The site on this histidine phosphatase family protein from Sphingobacteriaceae posed a problem of mixed chemistry. Tyrosines and aliphatic side chains offered surface to bury, but they lay among acids, a lysine and small polar groups, which are costly to take out of water without a partner. Every structure and binding effect described here was computed, and none is an experimental finding.

Target sequence: MKKIILIRHGEAEQQTEIIKDFDRDLTNAGKQNAAKSAAMLLNTIAAPDIIITSPAVRALNTAQIFAATFGFDRVQTNPEIYEAKAETLLKMVNKLNHEHEIVCLVGHNPGVSNLLYYLTGEVTTMPTSAWVEIELDTESWAEASIKTGNLLQYQYSQFLG

Starting binder: RRRRRPTAAEVRAELAAAKRKRRALIRATGDEDSMLGQALKSAIEMAESDLEQYPDSDEDDEN

In silico complex, binder last:
């Protein structure tokens, strides 16, 4: 059965007059929390077939941390993910390679949270570094639509302090 | 059990349910811009867009 793992990028620096939104990188806490979230995901699923990510620096670096944790380098960027609405993300999911069974998508809120709701009906905050494991009821990615996914697992890791 | 894409009738039912839930939320809270309100608005728009992809009438459901 097809599984989509939606991942919100880790905590990022604040935007400034010099640092544009696209170029905001992960904070040290963001890197640590992304690594912890990736380790939790590794204990939950088989290795994904690919990680697809927004090319925004914070998202790409989150994807690289997940990839390193899984021990592979199959990370692909797609610029349409940057600040995408859930409808755009769904269209991407509908076009995923049918030979891939487990795909991670690293993106941004509110798009990833709204896509989670669309597929599953679950209302869940997705703090930075959070991931959700969604199993599709459909035979193909192309058939993914409203309420065709089941939320299996929701996890995040943040500094408690 | 695996299943195919939802039928137009199933999508219409989910759309109606989402619209009812959104109306109830706004009535109860007065806040259409909450996280749930935004998620419902997004889902309604996506379901309406999805329905535009379905063929008219009693089509392929019978074959």
């Amino acid at each position: 059965m097809k599984k989509i793992i939606l991942i919100r990028h880790g905590e990022a620096e604040q935007q400034t007059e010099i640092i544009k939104d696209f170029d905001r990188d992960l904070t040290n806490a963001g890197k640590q929390n992304a690594a912890k979230s990736a380790a939790m995901l590794l204990n939950t699923i088989a290795a994904p077939d690919i990680i697809i990510t927004s090319p925004a620096v914070r998202a790409l670096n989150t994807a690289q941390i997940f990839a390193a944790t899984f021990g592979f380098d199959r990370v692909q960027t797609n610029p349409e993910i940057y600040e995408a609405k859930a409808e755009t993300l769904l269209k991407m999911v509908n076009k995923l390679n049918h030979e891939h069974e487990i795909v991670c998508l690293v993106g941004h809120n509110p798009g990833v949270s709204n896509l989670l709701y669309y597929l599953t009906g679950e209302v869940t905050t997705m703090p930075t570094s959070a991931w959700v494991e969604i199993e599709l009821d459909t035979e193909s990615w192309a058939e993914a639509s409203i309420k065709t996914g089941n939320l299996l697992q929701y996890q995040y890791s943040q500094f408690l302090g | 059990r695996r299943r195919r894409r939802p039928t137009a009738a199933e999508v219409r039912a989910e759309l109606a349910a989402a619209k009812r839930k959104r109306r109830a939320l706004i009535r109860a809270t007065g806040d259409e811009d909450s996280m749930l309100g935004q998620a419902l608005k997004s889902a309604i728009e996506m379901a309406e867009s999805d329905l535009e992809q379905y063929p008219d009438s009693d089509e392929d459901d019978e074959n």

In the starting model, the binder's arginine-rich N-terminal loop and first helix lay along the target's stretch from D137 to T148. Its second helix crossed the target's helical residues L90, N114, Y117 and Y118 and reached the loop around V123. This binder served as the initial working design, and a candidate's substitutions were carried forward only where stated.

The first candidate was E14→D + D50→N. In the first helix, E14 had rested against the target's I146 and K147, forming a salt bridge with the lysine; in the second, D50 had hydrogen-bonded to the target's S145. Predicted binding was far down against the working design, and the model could not place the binder reliably. A shortened reach to K147 or the lost charge near S145 could have been responsible.

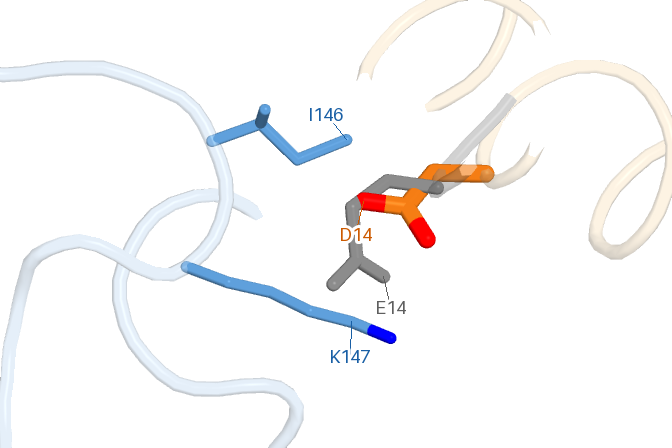
E14→D beside the target's I146 and K147, with the old side chain in gray, the new one in orange and target residues in blue. Only one of the repeated predictions is pictured each time, with dashes for its possible hydrogen bonds; a bond that most other predictions lack is treated as absent in the text.

S42→D changed a second-helix serine that lay against the target's N114. The variant lost much of its predicted affinity and had no dependable bound structure. A carboxylate there may have given up water without finding a compensating positive charge.

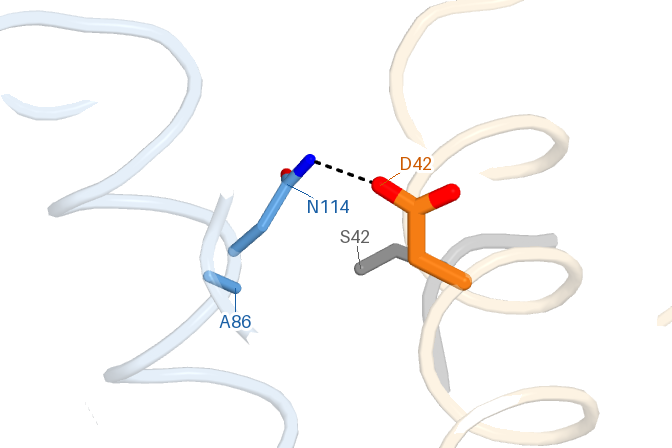
S42→D with the target's A86 and N114.

R5→L + E14→D altered a loop arginine touching the target's E143, along with the glutamate paired with K147. Modelled binding deteriorated sharply, and the binder's placement was uncertain. Both substitutions could have weakened a favorable pairing of charges, but their effects were not separable.

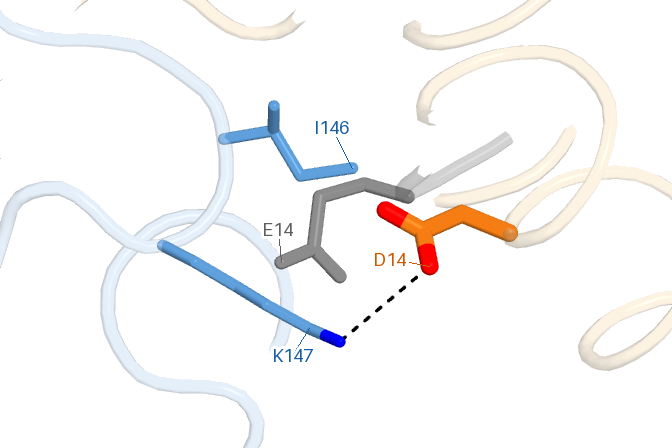
E14→D near the target's I146 and K147.

A43→M enlarged a second-helix alanine that sat on the target's Y117. Predicted binding fell far below the working design's. The methionine touched Y117, Y118 and I146, while the binder's V11 lost its contact with I146. The longer side chain may have crowded a spot where the helix needed to lie close.

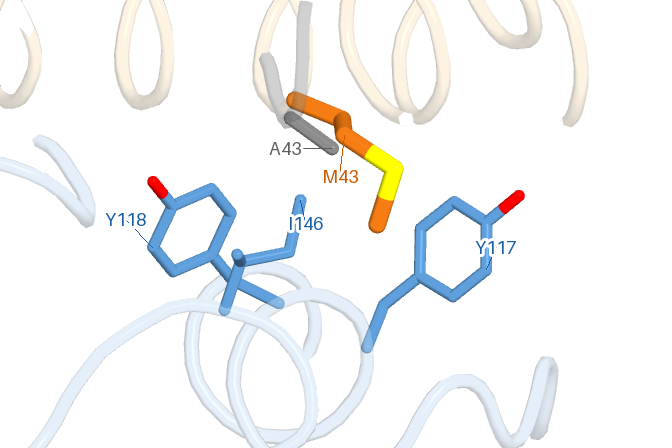
A43→M among the target's Y117, Y118 and I146.

In R4→K + K21→H, the loop arginine had only grazed the target's T138 and E143, and the first-helix lysine had grazed Y117. This variant lost affinity in the prediction. K4 kept the same faint contacts and H21 made no consistent ones, changes too small to explain the decline.

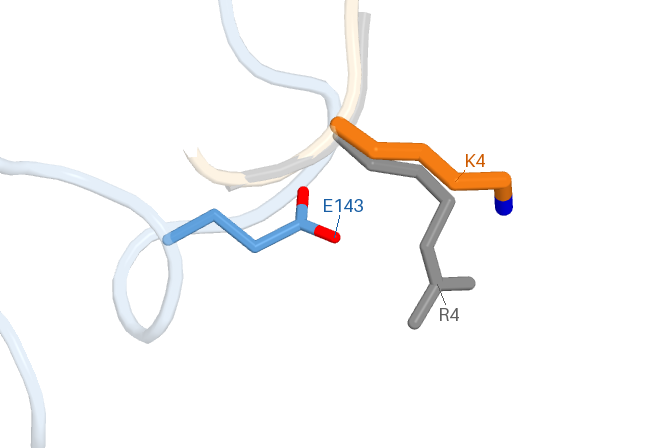
R4→K near the target's E143.

R2→Y + D50→E replaced a loop arginine lying on the target's E139 and the aspartate bonded to S145. Computed binding improved, and both substitutions entered the working design. Y2 lay against T138 and E139. E50 kept the hydrogen bond to S145, added one to Y118 and leaned on L90 and Y118. The binder's A47 backbone also gained a hydrogen bond to Y118, although V11 lost its packing against I146. Glutamate's extra methylene plausibly supplied both reach and nonpolar surface, but Y2 may have shared the credit.

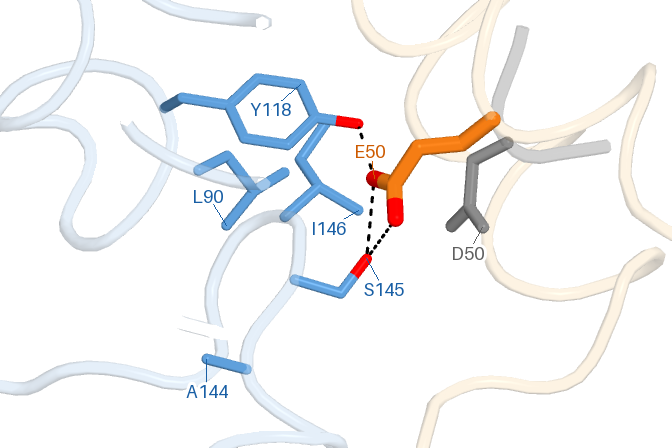
D50→E with the target's L90, Y118, A144, S145 and I146.

R5→A + L36→F changed the arginine at the target's E143 and a second-helix leucine now nestled against Y117 and V123. Predicted binding was far down, with no trustworthy placement. Alanine removed a charge from an acidic neighborhood and phenylalanine added rigid bulk; this pair alone could not show which mattered.

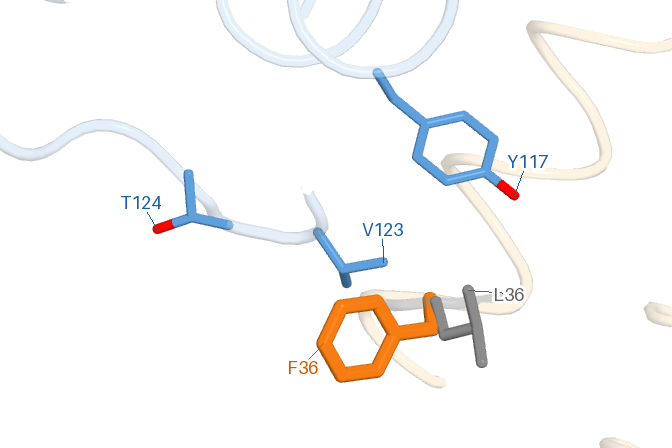
L36→F overlaid on the earlier design's pose, with the target's Y117, V123 and T124.

P6→F replaced the loop proline that rested on the target's S145 and T148. The variant shed much of its modelled affinity. The phenylalanine touched I146 instead, suggesting that proline's compact fit, or its restraint of the backbone, was worth more than a larger hydrophobic group.

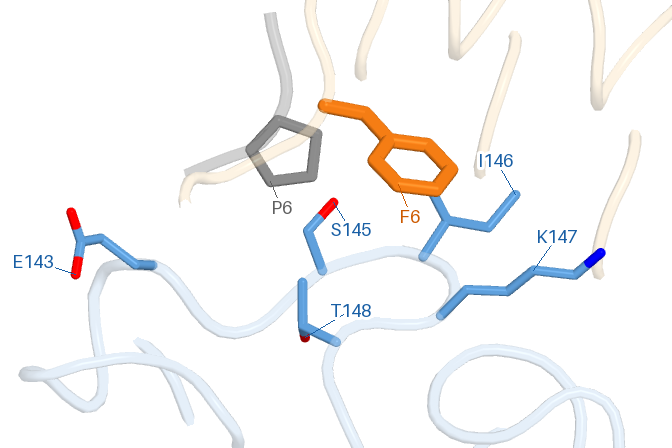
P6→F beside the target's E143, S145, I146, K147 and T148.

L36→F was then made alone, at the leucine touching the target's Y117 and V123. Predicted binding again deteriorated sharply, with no settled binding mode. The ring probably fitted poorly beside those residues. It was sufficient to account for the earlier loss with R5→A, leaving that alanine's effect unknown.

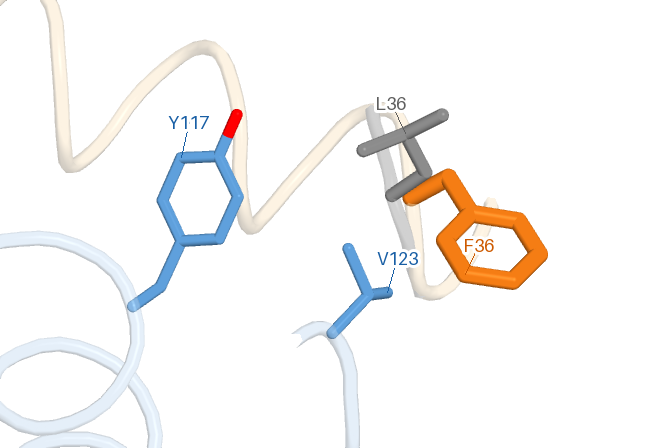
L36→F superimposed on the earlier design's pose, beside the target's Y117 and V123.

R3→S removed a well-connected loop arginine. It had formed a salt bridge and a backbone-to-backbone hydrogen bond with the target's D137, plus a hydrogen bond to the K147 backbone. Predicted binding was up, and the serine was carried forward. S3 merely brushed D137, T138 and E139, so its own contacts did not explain the gain. The loop may have settled differently, since in the new working design the binder's R1 paired with D137 and Y2 bonded to the K147 backbone.

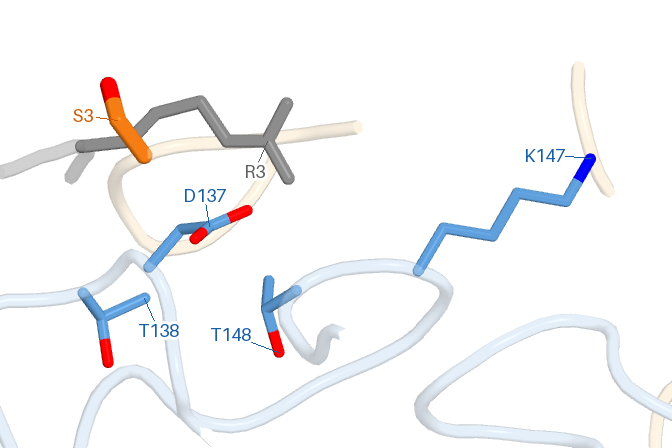
R3→S with the target's D137, T138, K147 and T148.

M46→V + E50→D shortened two second-helix side chains. M46 had spanned the target's A86, E87, L90 and Y118, while E50 had touched L90 and bonded to Y118 and S145. The variant suffered a large loss of predicted affinity and could not be positioned with confidence. Both replacements probably fell short of their partners, and valine also favors helices less than methionine does.

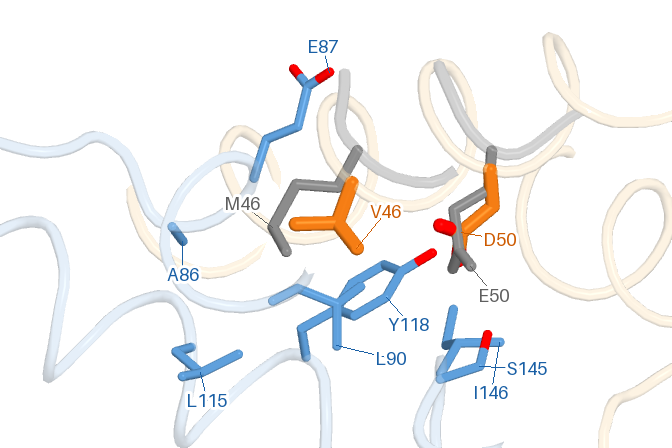
M46→V + E50→D overlaid on the earlier design's pose, with the target's A86, E87, L90, L115, Y118, S145 and I146.

M35→L + E50→M changed a second-helix methionine lying on the target's V123 and T125, and the glutamate bonded to Y118 and S145. Modelled binding deteriorated greatly, leaving the complex ill-defined. Methionine at 50 offered length without glutamate's strong hydrogen-bond acceptors, though the branched leucine at 35 may also have fitted badly.

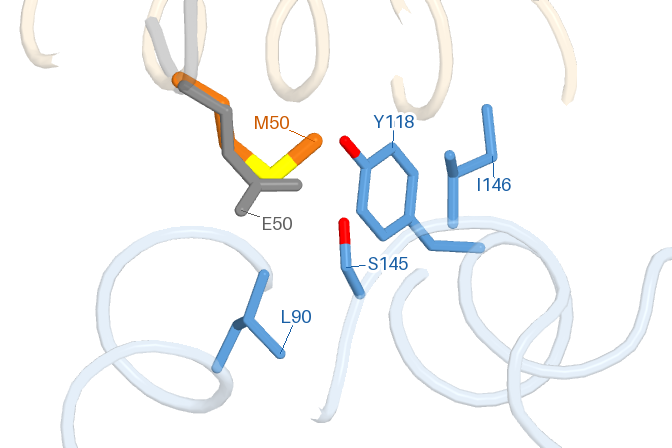
E50→M laid onto the earlier design's pose, near the target's L90, Y118, S145 and I146.

E14→D + A47→D shortened the partner of the target's K147 and charged a second-helix alanine in light contact with Y118. Predicted binding was far down, and no reliable arrangement emerged. D47 may have been awkward so close to the ring. Every candidate containing E14→D had fared poorly, but always with another substitution present.

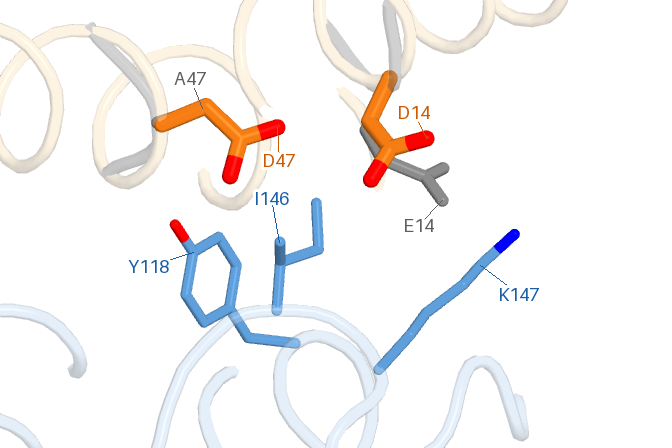
E14→D + A47→D on the earlier design's pose, with the target's Y118, I146 and K147.

E14→K, made alone, reversed the charge of the glutamate lying against the target's I146 and K147. The variant lost much of its computed affinity, and its position on the target was unresolved. Replacing a salt bridge with repulsion was the likely cause. Alongside the aspartate candidates, this suggested a need for both negative charge and reach.

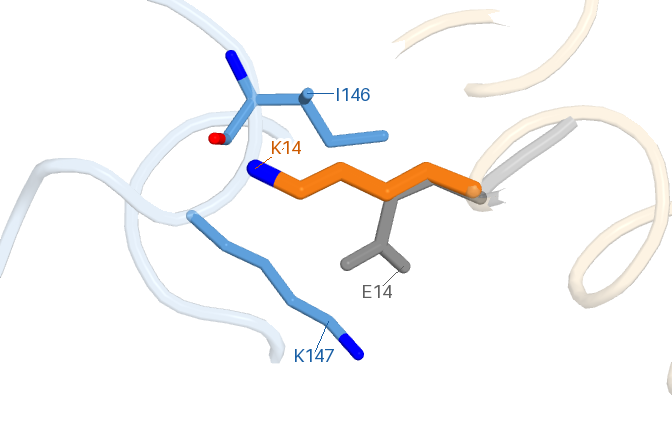
E14→K overlaid on the earlier design's pose, beside the target's I146 and K147.

R1→W + R4→D replaced two loop arginines. R1 had formed a salt bridge with the target's D137 and a hydrogen bond to N150, whereas R4 had skimmed T138, E143 and T148. Predicted binding deteriorated steeply. The binder shifted, W1 found no lasting contact, and D4 sat near the like-charged E143. The binder's Y2 also lost its hold on K147, and M35 left V123. Stripping positive charge from beside this acidic stretch probably unseated the loop.

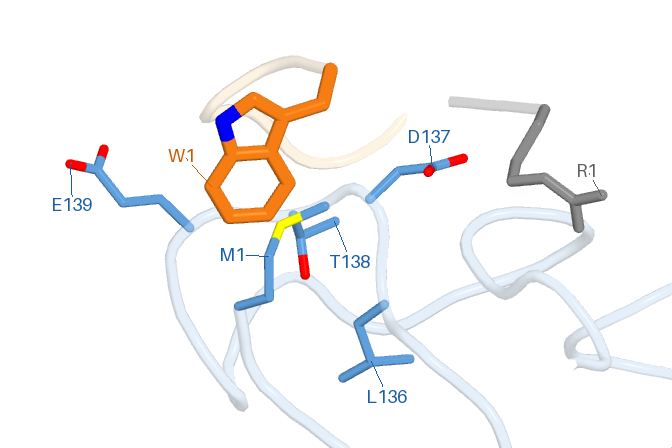
R1→W with the old binder laid onto the new pose, showing the target's M1, L136, D137, T138 and E139.

R5→M + V11→L changed the arginine on the target's E143 and a first-helix valine that by then scarcely reached I146. Modelled binding was far below the working design's. M5 still touched E143 and L11 packed against I146, but the binder's P6 lost T148 and M35 lost V123. The larger leucine may have displaced the binder, or the arginine's charge may have been missed.

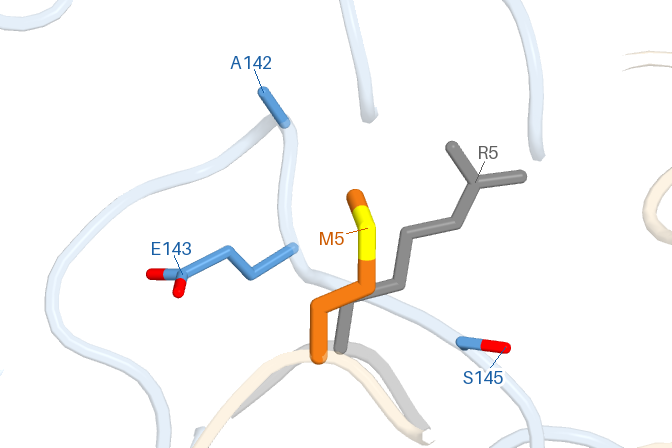
R5→M near the target's A142, E143 and S145.

M35→A + A47→R trimmed the methionine on the target's V123 and T125 and enlarged the alanine beside Y118. The variant lost a great deal of predicted affinity, with no convincing bound geometry. Lost packing at 35 and crowding at 47 were both plausible causes.

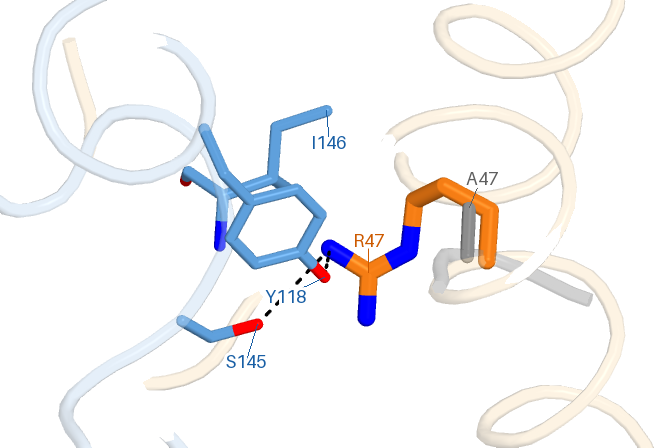
A47→R with the target's Y118, S145 and I146.

R5→H + E50→R altered the arginine at the target's E143 and the glutamate held by Y118 and S145. Computed binding deteriorated markedly, and the model gave no firm placement. Arginine's side chain could not accept the hydrogen bonds that glutamate had, and a mostly neutral histidine would have attracted E143 less.

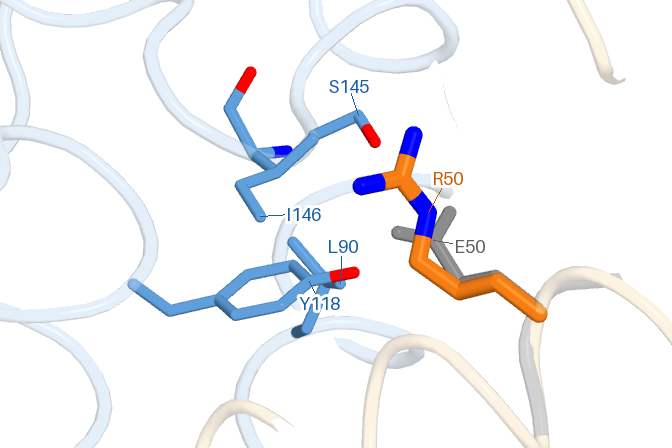
E50→R superimposed on the earlier design's pose, with the target's L90, Y118, S145 and I146.

L36→K + A39→L changed two second-helix residues a turn apart, both then resting on the target's Y117. Predicted binding was up, and the pair was kept. K36 lay against V123, and L39 covered both Y117 and V123, although the binder's K21 now came close to the like-charged K147. Leucine at 39 may have filled space that alanine left open, while lysine, unlike phenylalanine, could flex to fit. Neither substitution was tested alone.

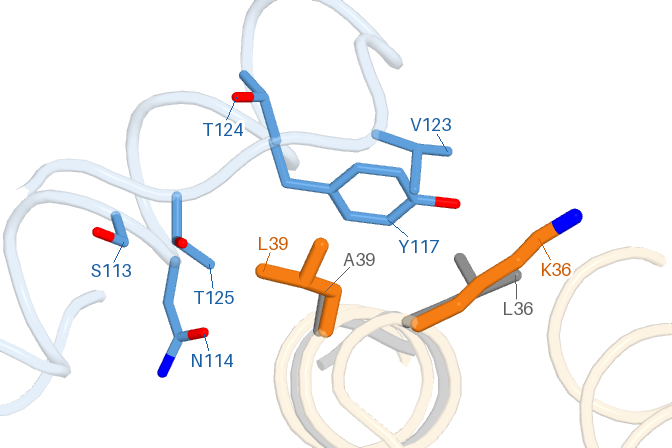
L36→K + A39→L with the target's S113, N114, Y117, V123, T124 and T125.

The best design overall therefore carried R2→Y + R3→S + L36→K + A39→L + D50→E. It had a confidently modelled interface and was predicted to bind far better than the starting binder.

Final binder: RYSRRPTAAEVRAELAAAKRKRRALIRATGDEDSMKGQLLKSAIEMAESELEQYPDSDEDDEN

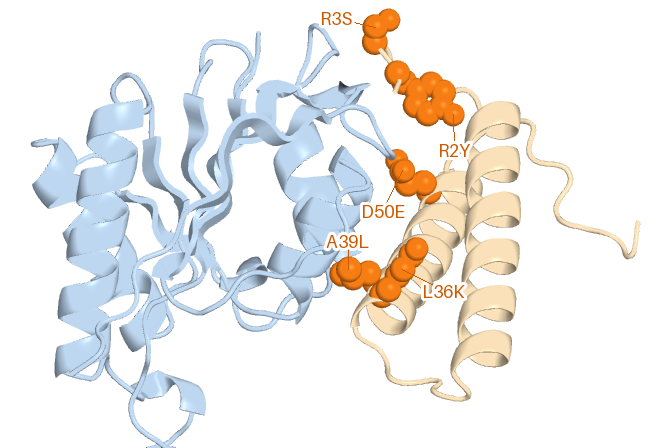
The whole final complex, with the target in pale blue, the binder in pale orange and side chains that differ from the start as orange spheres.

Taken together, the predictions favored a closely fitted second helix over the target's L90, Y117, Y118 and V123. On the binder, that meant methionines at 35 and 46, leucines at 39 and 40, flexible lysine at 36 and small residues at 43 and 47. Serine at 42 hydrogen-bonded to the target's N114, and glutamate at 50 joined Y118 and S145. Along the target's acidic stretch and K147, the models favored glutamate at binder position 14, proline at 6, tyrosine at 2 and serine at 3, with arginines retained at 1 and 5 to face D137 and E143.

The clearest things to avoid, each predicted from a single substitution, were phenylalanine at 6 or 36, methionine at 43, aspartate at 42 and lysine at 14. Preferences at 1, 2, 5, 35, 39, 46, 47 and 50, and for lysine at 36, rested on paired substitutions and were less certain, while 40 was never varied. The predictions favored side chains matched in length and charge to their partners, and added bulk often came at a cost even when it made new contacts.